The target is a DUF4258 domain-containing protein from Candidatus Woesearchaeota.

Target sequence: MSLRDKILGSEHVRERMEQRNISEKDIDAALNGEEISLDNGSTLRVGEVGDRHPSVVGDDITDYTVFNMTHKELVRYKRKHGAK

Starting nanobody, numbered sequentially along the chain rather than by an antibody scheme: EVQLVESGGGLVEAGGSLRLSCVASGLTKSLLLMAWFRQVPGQEREFVSHINLYILLPYYADSVKGRFTISRDNAKNAMYLQMNELKPDDTAVYYCAAAQNSSDDGPKPESWTFWGQGTQVTVSS

Folding the sequences together gives this model.
């Protein structure tokens, strides 16, 4: 089972996709985007669709979630963590 | 439906510290961000800090940067504001707020969907 299939098969992820207006195309953009390791061991995957940054957070141990980062949020995150 | 309950307010001397807590209940898995705002009577609510609940990305108003720290405890479904080096100008009612989506207008109160009832912080000189 691919990572994409695990994410899109999650009821929680599907609910957040509907709530946050995130399409399957947005998920594909995030999964093909930049991977960033979070301090808690999870991975943040960030795409770019126009001015939006659809993002997937999680790993095989924790549940996945999805949300849109704004450009300002992404820039702030990389500035805080990018020198590391 | 999400409910937010603040606690930890009180009276403290200038230069002191105080820790505020906000506990969320209800449909909390729908939340993406939480924030602290504060309000002095007769003024608009002023942005203090917000945090993304999943990547733990904090943001601070310039007036509190370096003195206040926002954090989250996933196990307790709680958000905290550690306030150090308090000044009389920090006196206000502090509100917890939450949102389901990110916005470039995060400092504006209208970007936040859920609100607590507030907790009073009074800093004496």
């Amino acid at each position: 089972m691919s990572l994409r299939d695990k994410i899109l098969g999650s009821e929680h992820v599907r609910e957040r996709m509907e709530q946050r207006n995130i399409s399957e195309k947005d998920i594909d953009a995030a999964l093909n985007g930049e991977e960033i390791s979070l301090d808690n061991g999870s991975t943040l995957r960030v795409g770019e669709v126009g001015d939006r940054h659809p993002s997937v957070v999680g790993d095989d141990i924790t549940d996945y979630t999805v949300f849109n980062m704004t450009h300002k949020e992404l820039v702030r995150y990389k500035r805080k963590h990018g020198a590391k | 439906e999400v409910q937010l309950v603040e606690s930890g307010g009180g009276l403290v001397e200038a230069g002191g510290s105080l820790r505020l807590s906000c506990v969320a209940s209800g449909l909390t898995k729908s939340l993406l961000l939480m924030a602290w705002f504060r309000q002095v009577p007769g003024q608009e609510r002023e942005f203090v800090s917000h945090i993304n609940l999943y990547i733990l990305l904090p943001y601070y108003a310039d007036s509190v940067k370096g003195r206040f720290t926002i954090s989250r405890d996933n196990a307790k479904n709680a958000m905290y504001l550690q306030m150090n080096e308090l000044k009389p100008d920090d006196t206000a009612v502090y509100y917890c707020a939450a949102a389901q989506n990110s916005s470039d207008d995060g400092p504006k109160p209208e970007s936040w969907t859920f609100w607590g009832q507030g907790t009073q912080v009074t800093v004496s000189s």

Every structure and binding outcome described here comes from computation, not measurement.

Step 1 applies K29R, S102T and D104E to the starting nanobody, for a predicted gain in binding. In CDR1, Lys29 only grazes the target's His12 and Arg16, whereas Arg29 rests against His12 and forms a salt bridge with the target's Asp63. In CDR3, Thr102 keeps the serine's hydrogen bond to the target's Glu73 and adds contact with Asn68, while the longer Glu104 gives up the aspartate's hydrogen bond to Thr70. The binder's Tyr54 and Asn101 also pick up the target's Phe67 and Arg20, respectively. No edit can be credited individually, and all three enter the reference, the design on which further edits are made and judged.

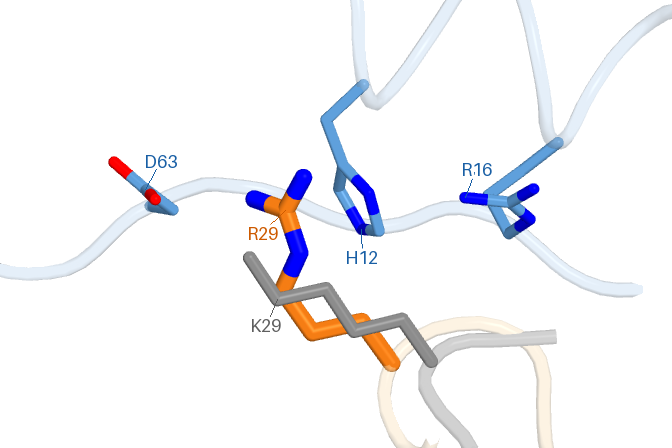
K29R beside the target's His12, Arg16 and Asp63, with the old side chain in gray, the new one in orange and target residues in blue. These views use one predicted model apiece and draw its polar contacts as dashes; the text follows the consensus of the predictions, so the two can differ.

Step 2 introduces N52Q and Q100L, and the predicted effect is positive. Position 52 in CDR2 skims the target's Phe67 with either amide. In CDR3, Leu100 loses the glutamine's hydrogen bond to the target's Gln19 but still lies against that residue and keeps the backbone hydrogen bond to Arg20. Leucine may suit the nonpolar stem of Gln19, though the contacts do not show where the gain arises. Both edits join the reference.

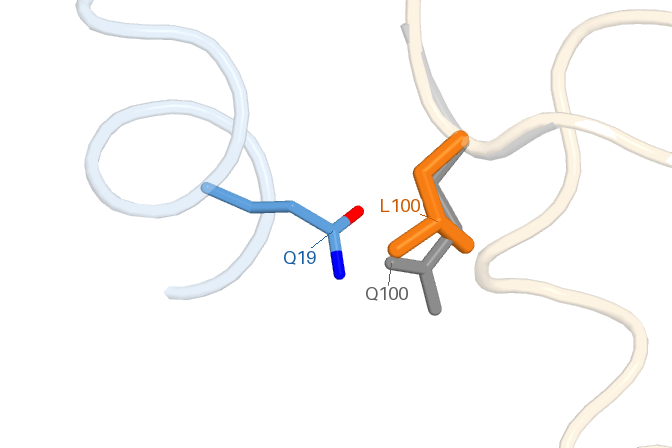
Q100L next to the target's Gln19.

Step 3 combines Y54P, I55S and P58Y in CDR2 and is predicted to weaken binding greatly, leaving no reliable model of the complex. In the reference, Tyr54 covers Val57, Thr65 and Phe67 on the target's strands, and Ile55 nestles among its Leu44, Met69 and Tyr77. The binder's Pro58 meets Lys80 and hydrogen-bonds through its backbone to Arg76. Stripping hydrophobic bulk while relocating a proline could disrupt both the packing and the loop's shape.

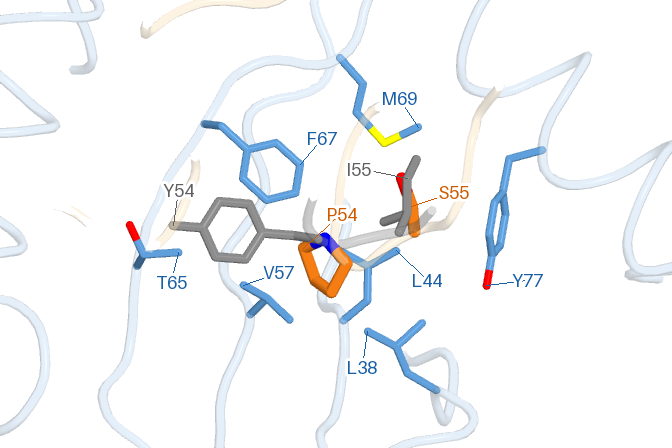
Y54P and I55S laid onto the earlier pose, near the target's Leu44, Val57, Thr65, Phe67, Met69 and Tyr77.

Step 4, with S30D, Q52Y and L100F, brings a large predicted loss. The binder's Ser30 and Leu100 both make backbone hydrogen bonds to the target's Arg20, and Gln52 sits at the edge of Phe67. The new charge or either aromatic ring might disturb this arrangement, but the variant cannot be placed with confidence, so the cause stays open.

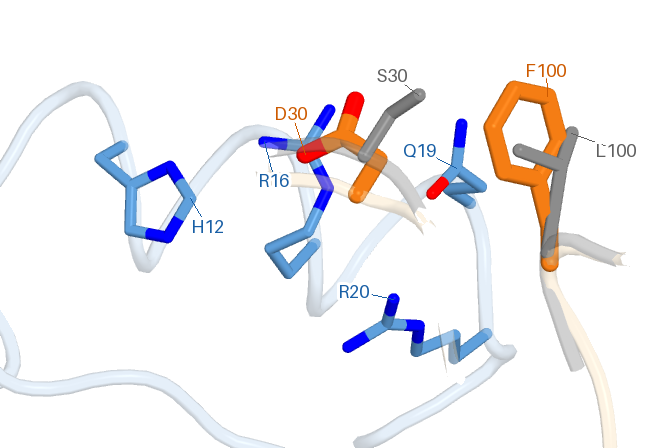
S30D and L100F superimposed on the earlier pose, with the target's His12, Arg16, Gln19 and Arg20.

Step 5 makes S30D, L31V and E104D, and predicted binding falls sharply. No dependable pose emerges. In the reference, Leu31 only brushes the target's Arg20, and Glu104 has settled against Thr70. Aspartate at 104 is compatible with the starting complex, so suspicion falls more on the CDR1 edits, particularly the recurring S30D.

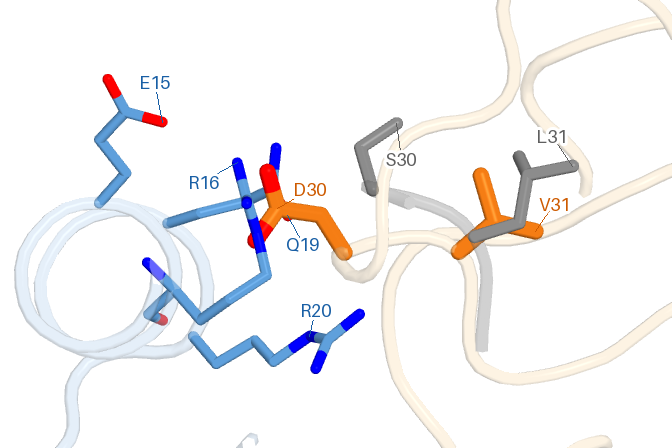
S30D and L31V on the earlier pose, beside the target's Glu15, Arg16, Gln19 and Arg20.

Step 6 pairs Y54R with L100F, and the predicted effect is strongly negative, with the binder's placement uncertain. Arginine replaces the ring that covers the target's Val57, Thr65 and Phe67, bringing a charge to a largely nonpolar surface. Phenylalanine is bulkier and less adaptable than the leucine beside the target's Gln19. Either could be responsible.

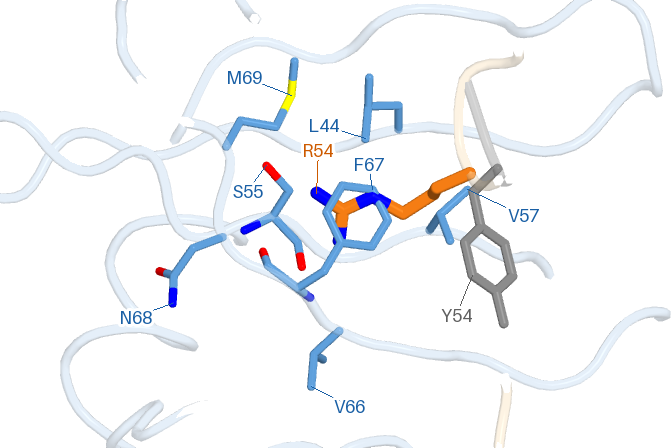
Y54R overlaid on the earlier pose, among target residues including Leu44, Val57, Phe67 and Met69.

Step 7 tries Y54K and N101D, which are predicted to weaken binding severely. Lysine, like arginine, offers no aromatic face to the target's Phe67. Asp101 might seem a natural partner for the target's Arg20, which Asn101 lies against, but the variant yields no trustworthy pose to support that pairing. Losing the tyrosine is a plausible cause, though it is not tested alone.

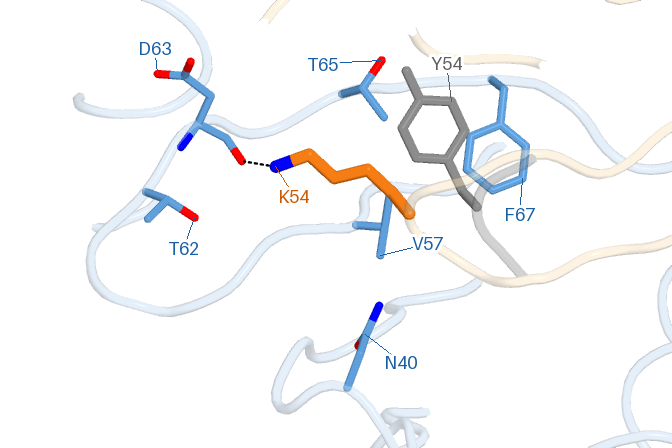
Y54K with the target's Val57, Asp63, Thr65 and Phe67.

Step 8 is the single edit Y59Q, and it produces a large predicted loss. Tyr59 in CDR2 leans on Arg76 of a target helix, which glutamine scarcely reaches. The binder's Ile55 also loses the target's Leu44, and Pro58 loses Lys80. An aromatic ring makes a good partner for an arginine side chain, and here it appears to help seat the rest of CDR2 as well.

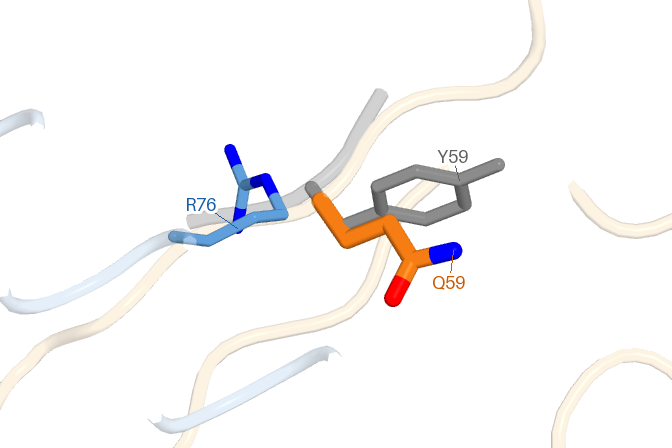
Y59Q beside the target's Arg76.

Step 9 tests R29T, and predicted binding is essentially unchanged. Threonine gives up the salt bridge to the target's Asp63 and only grazes His12 and Arg16, while the binder's Leu32 gains contact with Arg20. Either the salt bridge contributes little or the new packing compensates, which cautions against crediting Arg29 for the gain in step 1. The reference keeps arginine.

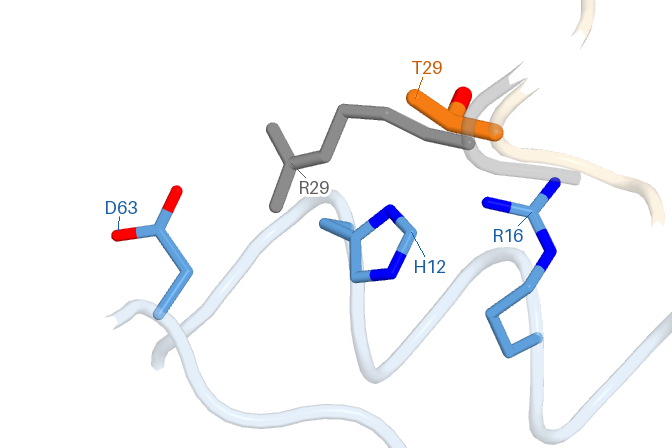
R29T near the target's His12, Arg16 and Asp63.

Step 10 brings together Q52N, N101Q and T102S, for a predicted loss. Asn52 remains marginal to the target's Phe67, and Gln101 stays against Arg20 while adding a hydrogen bond to the backbone of Gln19. Ser102 still bonds to the target's Glu73 but lacks threonine's packing there. Farther off, the binder's Tyr54 slips from Val57 and Phe67, and Ile55 from Met69. The lost nonpolar contact seems to outweigh the extra hydrogen bond, and the reference stands.

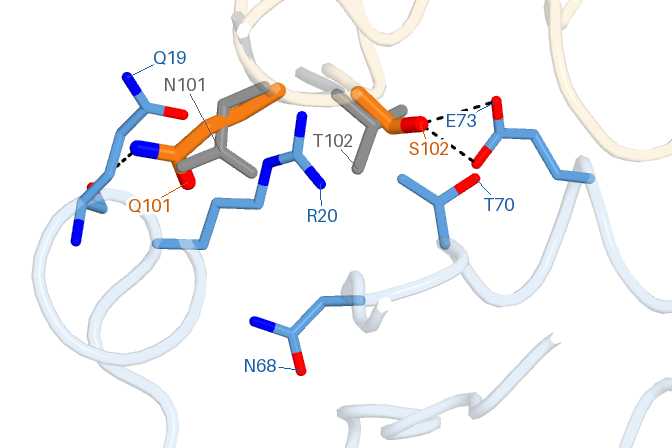
T102S and N101Q with the target's Gln19, Arg20, Asn68, Thr70 and Glu73.

Step 11 installs S30L, L31F and T102V, and the predicted effect is heavily negative. Leu30 preserves the backbone hydrogen bond to the target's Arg20, and Phe31 makes as little contact there as leucine did. Valine resembles threonine in shape but has no hydroxyl, so position 102 loses its hydrogen bond and its close fit to the target's Glu73. The binder's Ile55 also leaves Met69. The missing hydroxyl is the clearest local explanation, although the larger CDR1 side chains may contribute.

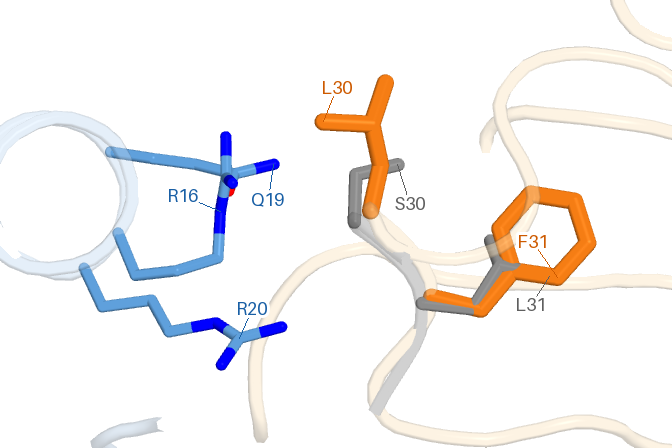
S30L and L31F beside the target's Arg16, Gln19 and Arg20.

Step 12, comprising R29Y, Y54S and I55F, is predicted to weaken binding drastically and gives no credible pose. Tyr29 cannot form the salt bridge to the target's Asp63, but step 9 suggests that alone is tolerable. The CDR2 edits are likelier causes: serine is too small to cover the target's Phe67, and phenylalanine may not fit where isoleucine meets Leu44, Met69 and Tyr77.

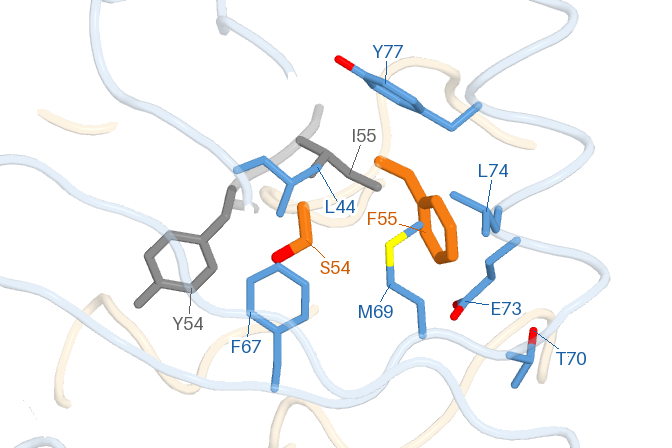
I55F and Y54S placed on the earlier pose, with the target's Leu44, Phe67, Met69 and Tyr77.

Step 13 couples R29W with I55K, and a large predicted loss follows. Tryptophan puts a bulky ring where arginine reaches the target's His12 and Asp63. Lysine brings a charge to the hydrophobic cluster of the target's Leu44, Met69 and Tyr77, probably the costlier change, though no reliable complex is available to check.

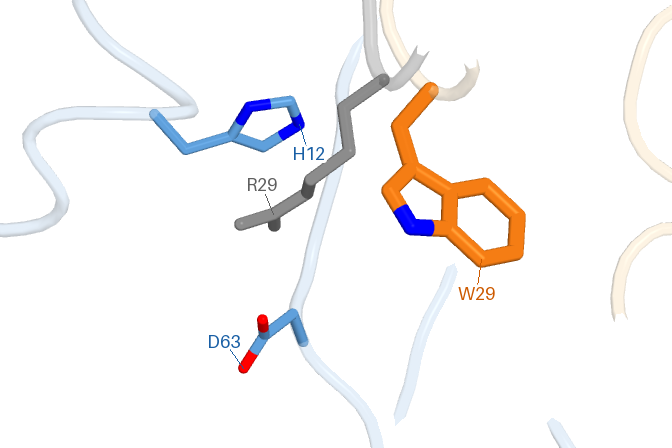
R29W set on the earlier pose, near the target's His12 and Asp63.

Step 14 makes only P58V, which is predicted to weaken binding greatly. The reference's Pro58 touches the target's Lys80 and presents its backbone to Arg76. Valine is similar in size and also nonpolar, yet the variant finds no convincing pose. This suggests that proline's constraint on the backbone matters, perhaps by holding the neighboring CDR2 side chains in place.

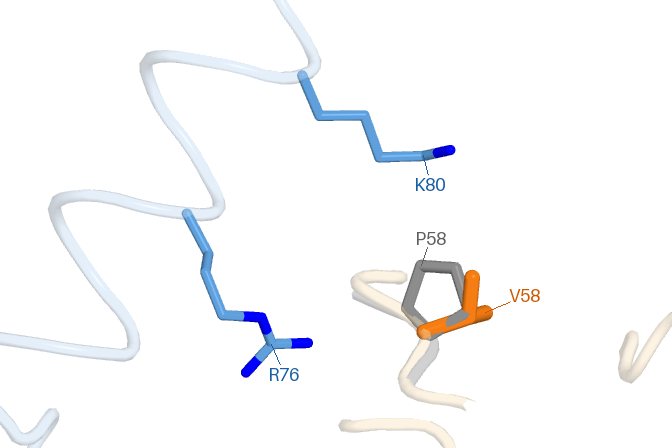
P58V modelled on the earlier pose, beside the target's Arg76 and Lys80.

Step 15 tests L31D alone, and the predicted effect is strongly negative. Where Leu31 hardly meets the target, aspartate forms salt bridges with its Arg16 and Arg20, hydrogen bonds with His12 and Thr65, and a backbone bond to Arg20. However, the binder's Ser30 loses its own bond to Arg20, Leu32 leaves Phe67, and Ile55 leaves Leu44. The aspartate apparently draws CDR1 into a different arrangement at the expense of hydrophobic packing. Attractive local contacts can come with a poorer interface overall.

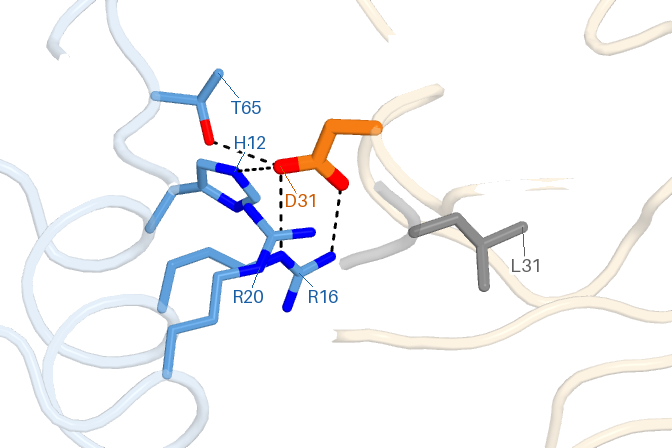
L31D with the old binder laid onto the new pose, showing the target's His12, Arg16, Arg20 and Thr65.

Step 16 isolates S30D and gives a large predicted loss, with no well-defined pose. Ser30 bonds to the target's Arg20 through its backbone, so an acidic side chain is not needed for that contact and may distort the loop that makes it. This edit could by itself account for steps 4 and 5, which therefore say little about their other edits.

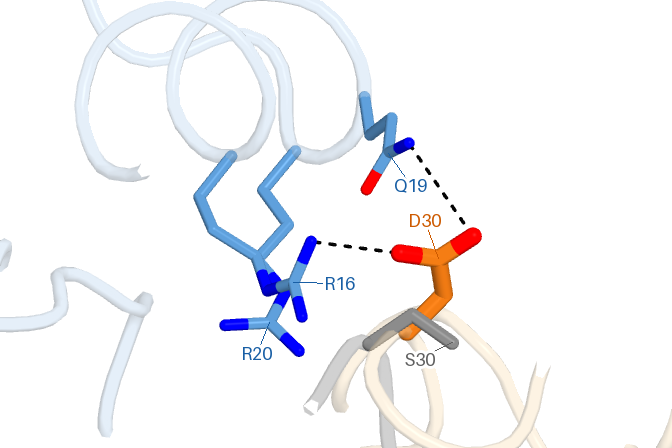
S30D near the target's Arg16, Gln19 and Arg20.

Step 17 groups R29P, I55V and L100F, and predicted binding drops steeply. Proline removes the salt bridge to the target's Asp63 and restricts the CDR1 backbone. Valine shortens the side chain that reaches the target's Leu44, Met69 and Tyr77, and phenylalanine adds bulk beside Gln19. With the pose unresolved, these effects cannot be separated.

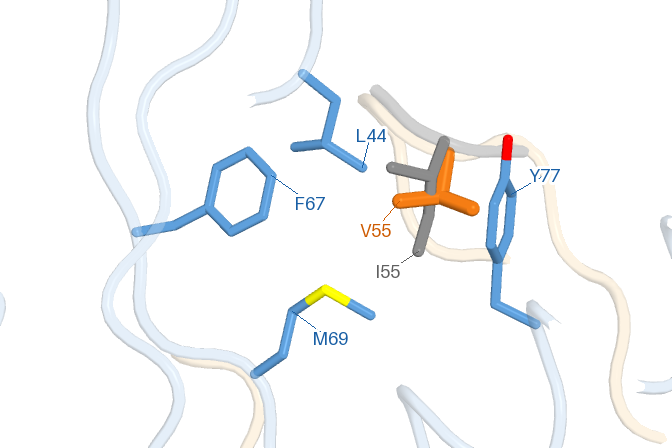
I55V laid onto the earlier pose, among the target's Leu44, Phe67, Met69 and Tyr77.

Step 18 makes G106L in CDR3, and it is predicted to strengthen binding. Gly106 has no consistent contact with the target, and leucine only brushes Glu73, so the contacts hardly explain the gain. Replacing a flexible glycine may steady the loop that carries the binder's Thr102. Leu106 is carried into the reference.

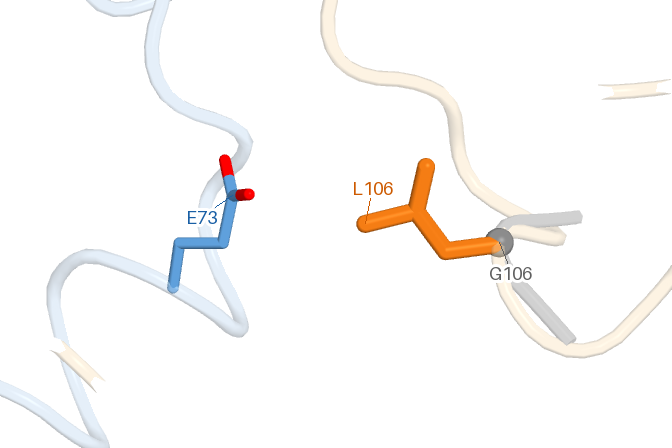
G106L next to the target's Glu73.

Step 19 applies L33N and L106T, and the result is a large predicted loss, without a dependable pose. Both leucines, in CDR1 and CDR3 respectively, lie at the fringe of the target's Glu73. Such light contact does not account for the outcome, so the smaller, polar replacements may instead unsettle the binder's own loop packing. The reference retains both leucines.

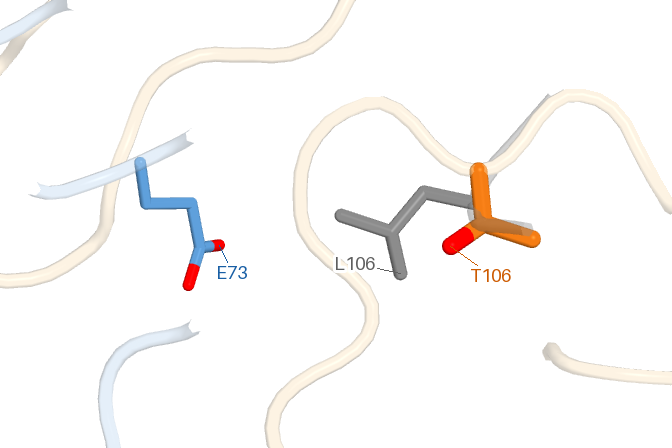
L106T superimposed on the earlier pose, beside the target's Glu73.

The best design is the reference from step 18, carrying K29R, N52Q, Q100L, S102T, D104E and G106L. Its interface is modelled with confidence, and its predicted binding is far stronger than that of the starting nanobody.

Final sequence: EVQLVESGGGLVEAGGSLRLSCVASGLTRSLLLMAWFRQVPGQEREFVSHIQLYILLPYYADSVKGRFTISRDNAKNAMYLQMNELKPDDTAVYYCAAALNTSEDLPKPESWTFWGQGTQVTVSS

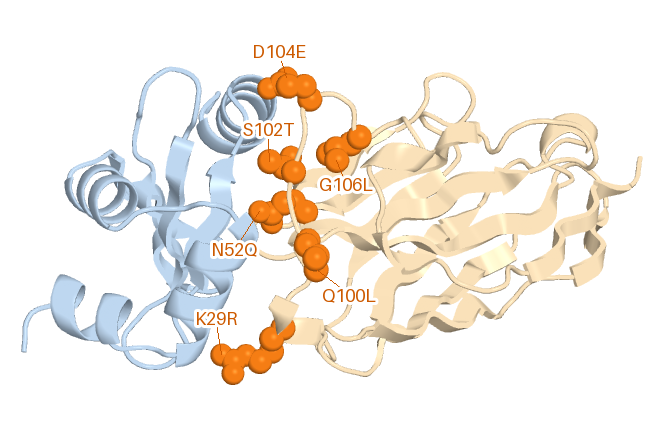
The whole final complex, with the target in pale blue, the binder in pale orange and side chains that differ from the start as orange spheres.

The predictions favor a binder whose CDR2 keeps its hydrophobic and aromatic character. Tyr54 covers the target's Val57, Thr65 and Phe67, and Ile55 fits against Leu44, Met69 and Tyr77. The binder's Leu57 lies along the helix bearing Glu73, Arg76 and Tyr77, while Tyr59 supplies a ring for Arg76 and Pro58 probably shapes the loop. Single edits support Pro58 and Tyr59. Positions 54 and 55 change only in combinations, all unfavorable, and Leu57 is untested.

Around the target's Arg20, the predictions favor backbone hydrogen bonds from the binder's Ser30 and Leu100, with packing from Leu32 and Asn101. CDR3 fares best with leucine at 100 against the target's Gln19, a small hydroxyl-bearing side chain at 102 for Glu73, and leucine rather than glycine at 106. Glu104 rests on the target's Thr70, though its own contribution is unknown. Position 29 accepts threonine about as well as arginine.

The predictions argue against aspartate at binder positions 30 and 31, despite the target's nearby arginines. They also discourage small or charged replacements at 54 and 55 and, less conclusively, phenylalanine at 100 and polar replacements for Leu33 and Leu106 together. New polar contacts are not favored when they come at the cost of packing on the target's Leu44, Phe67 and Met69.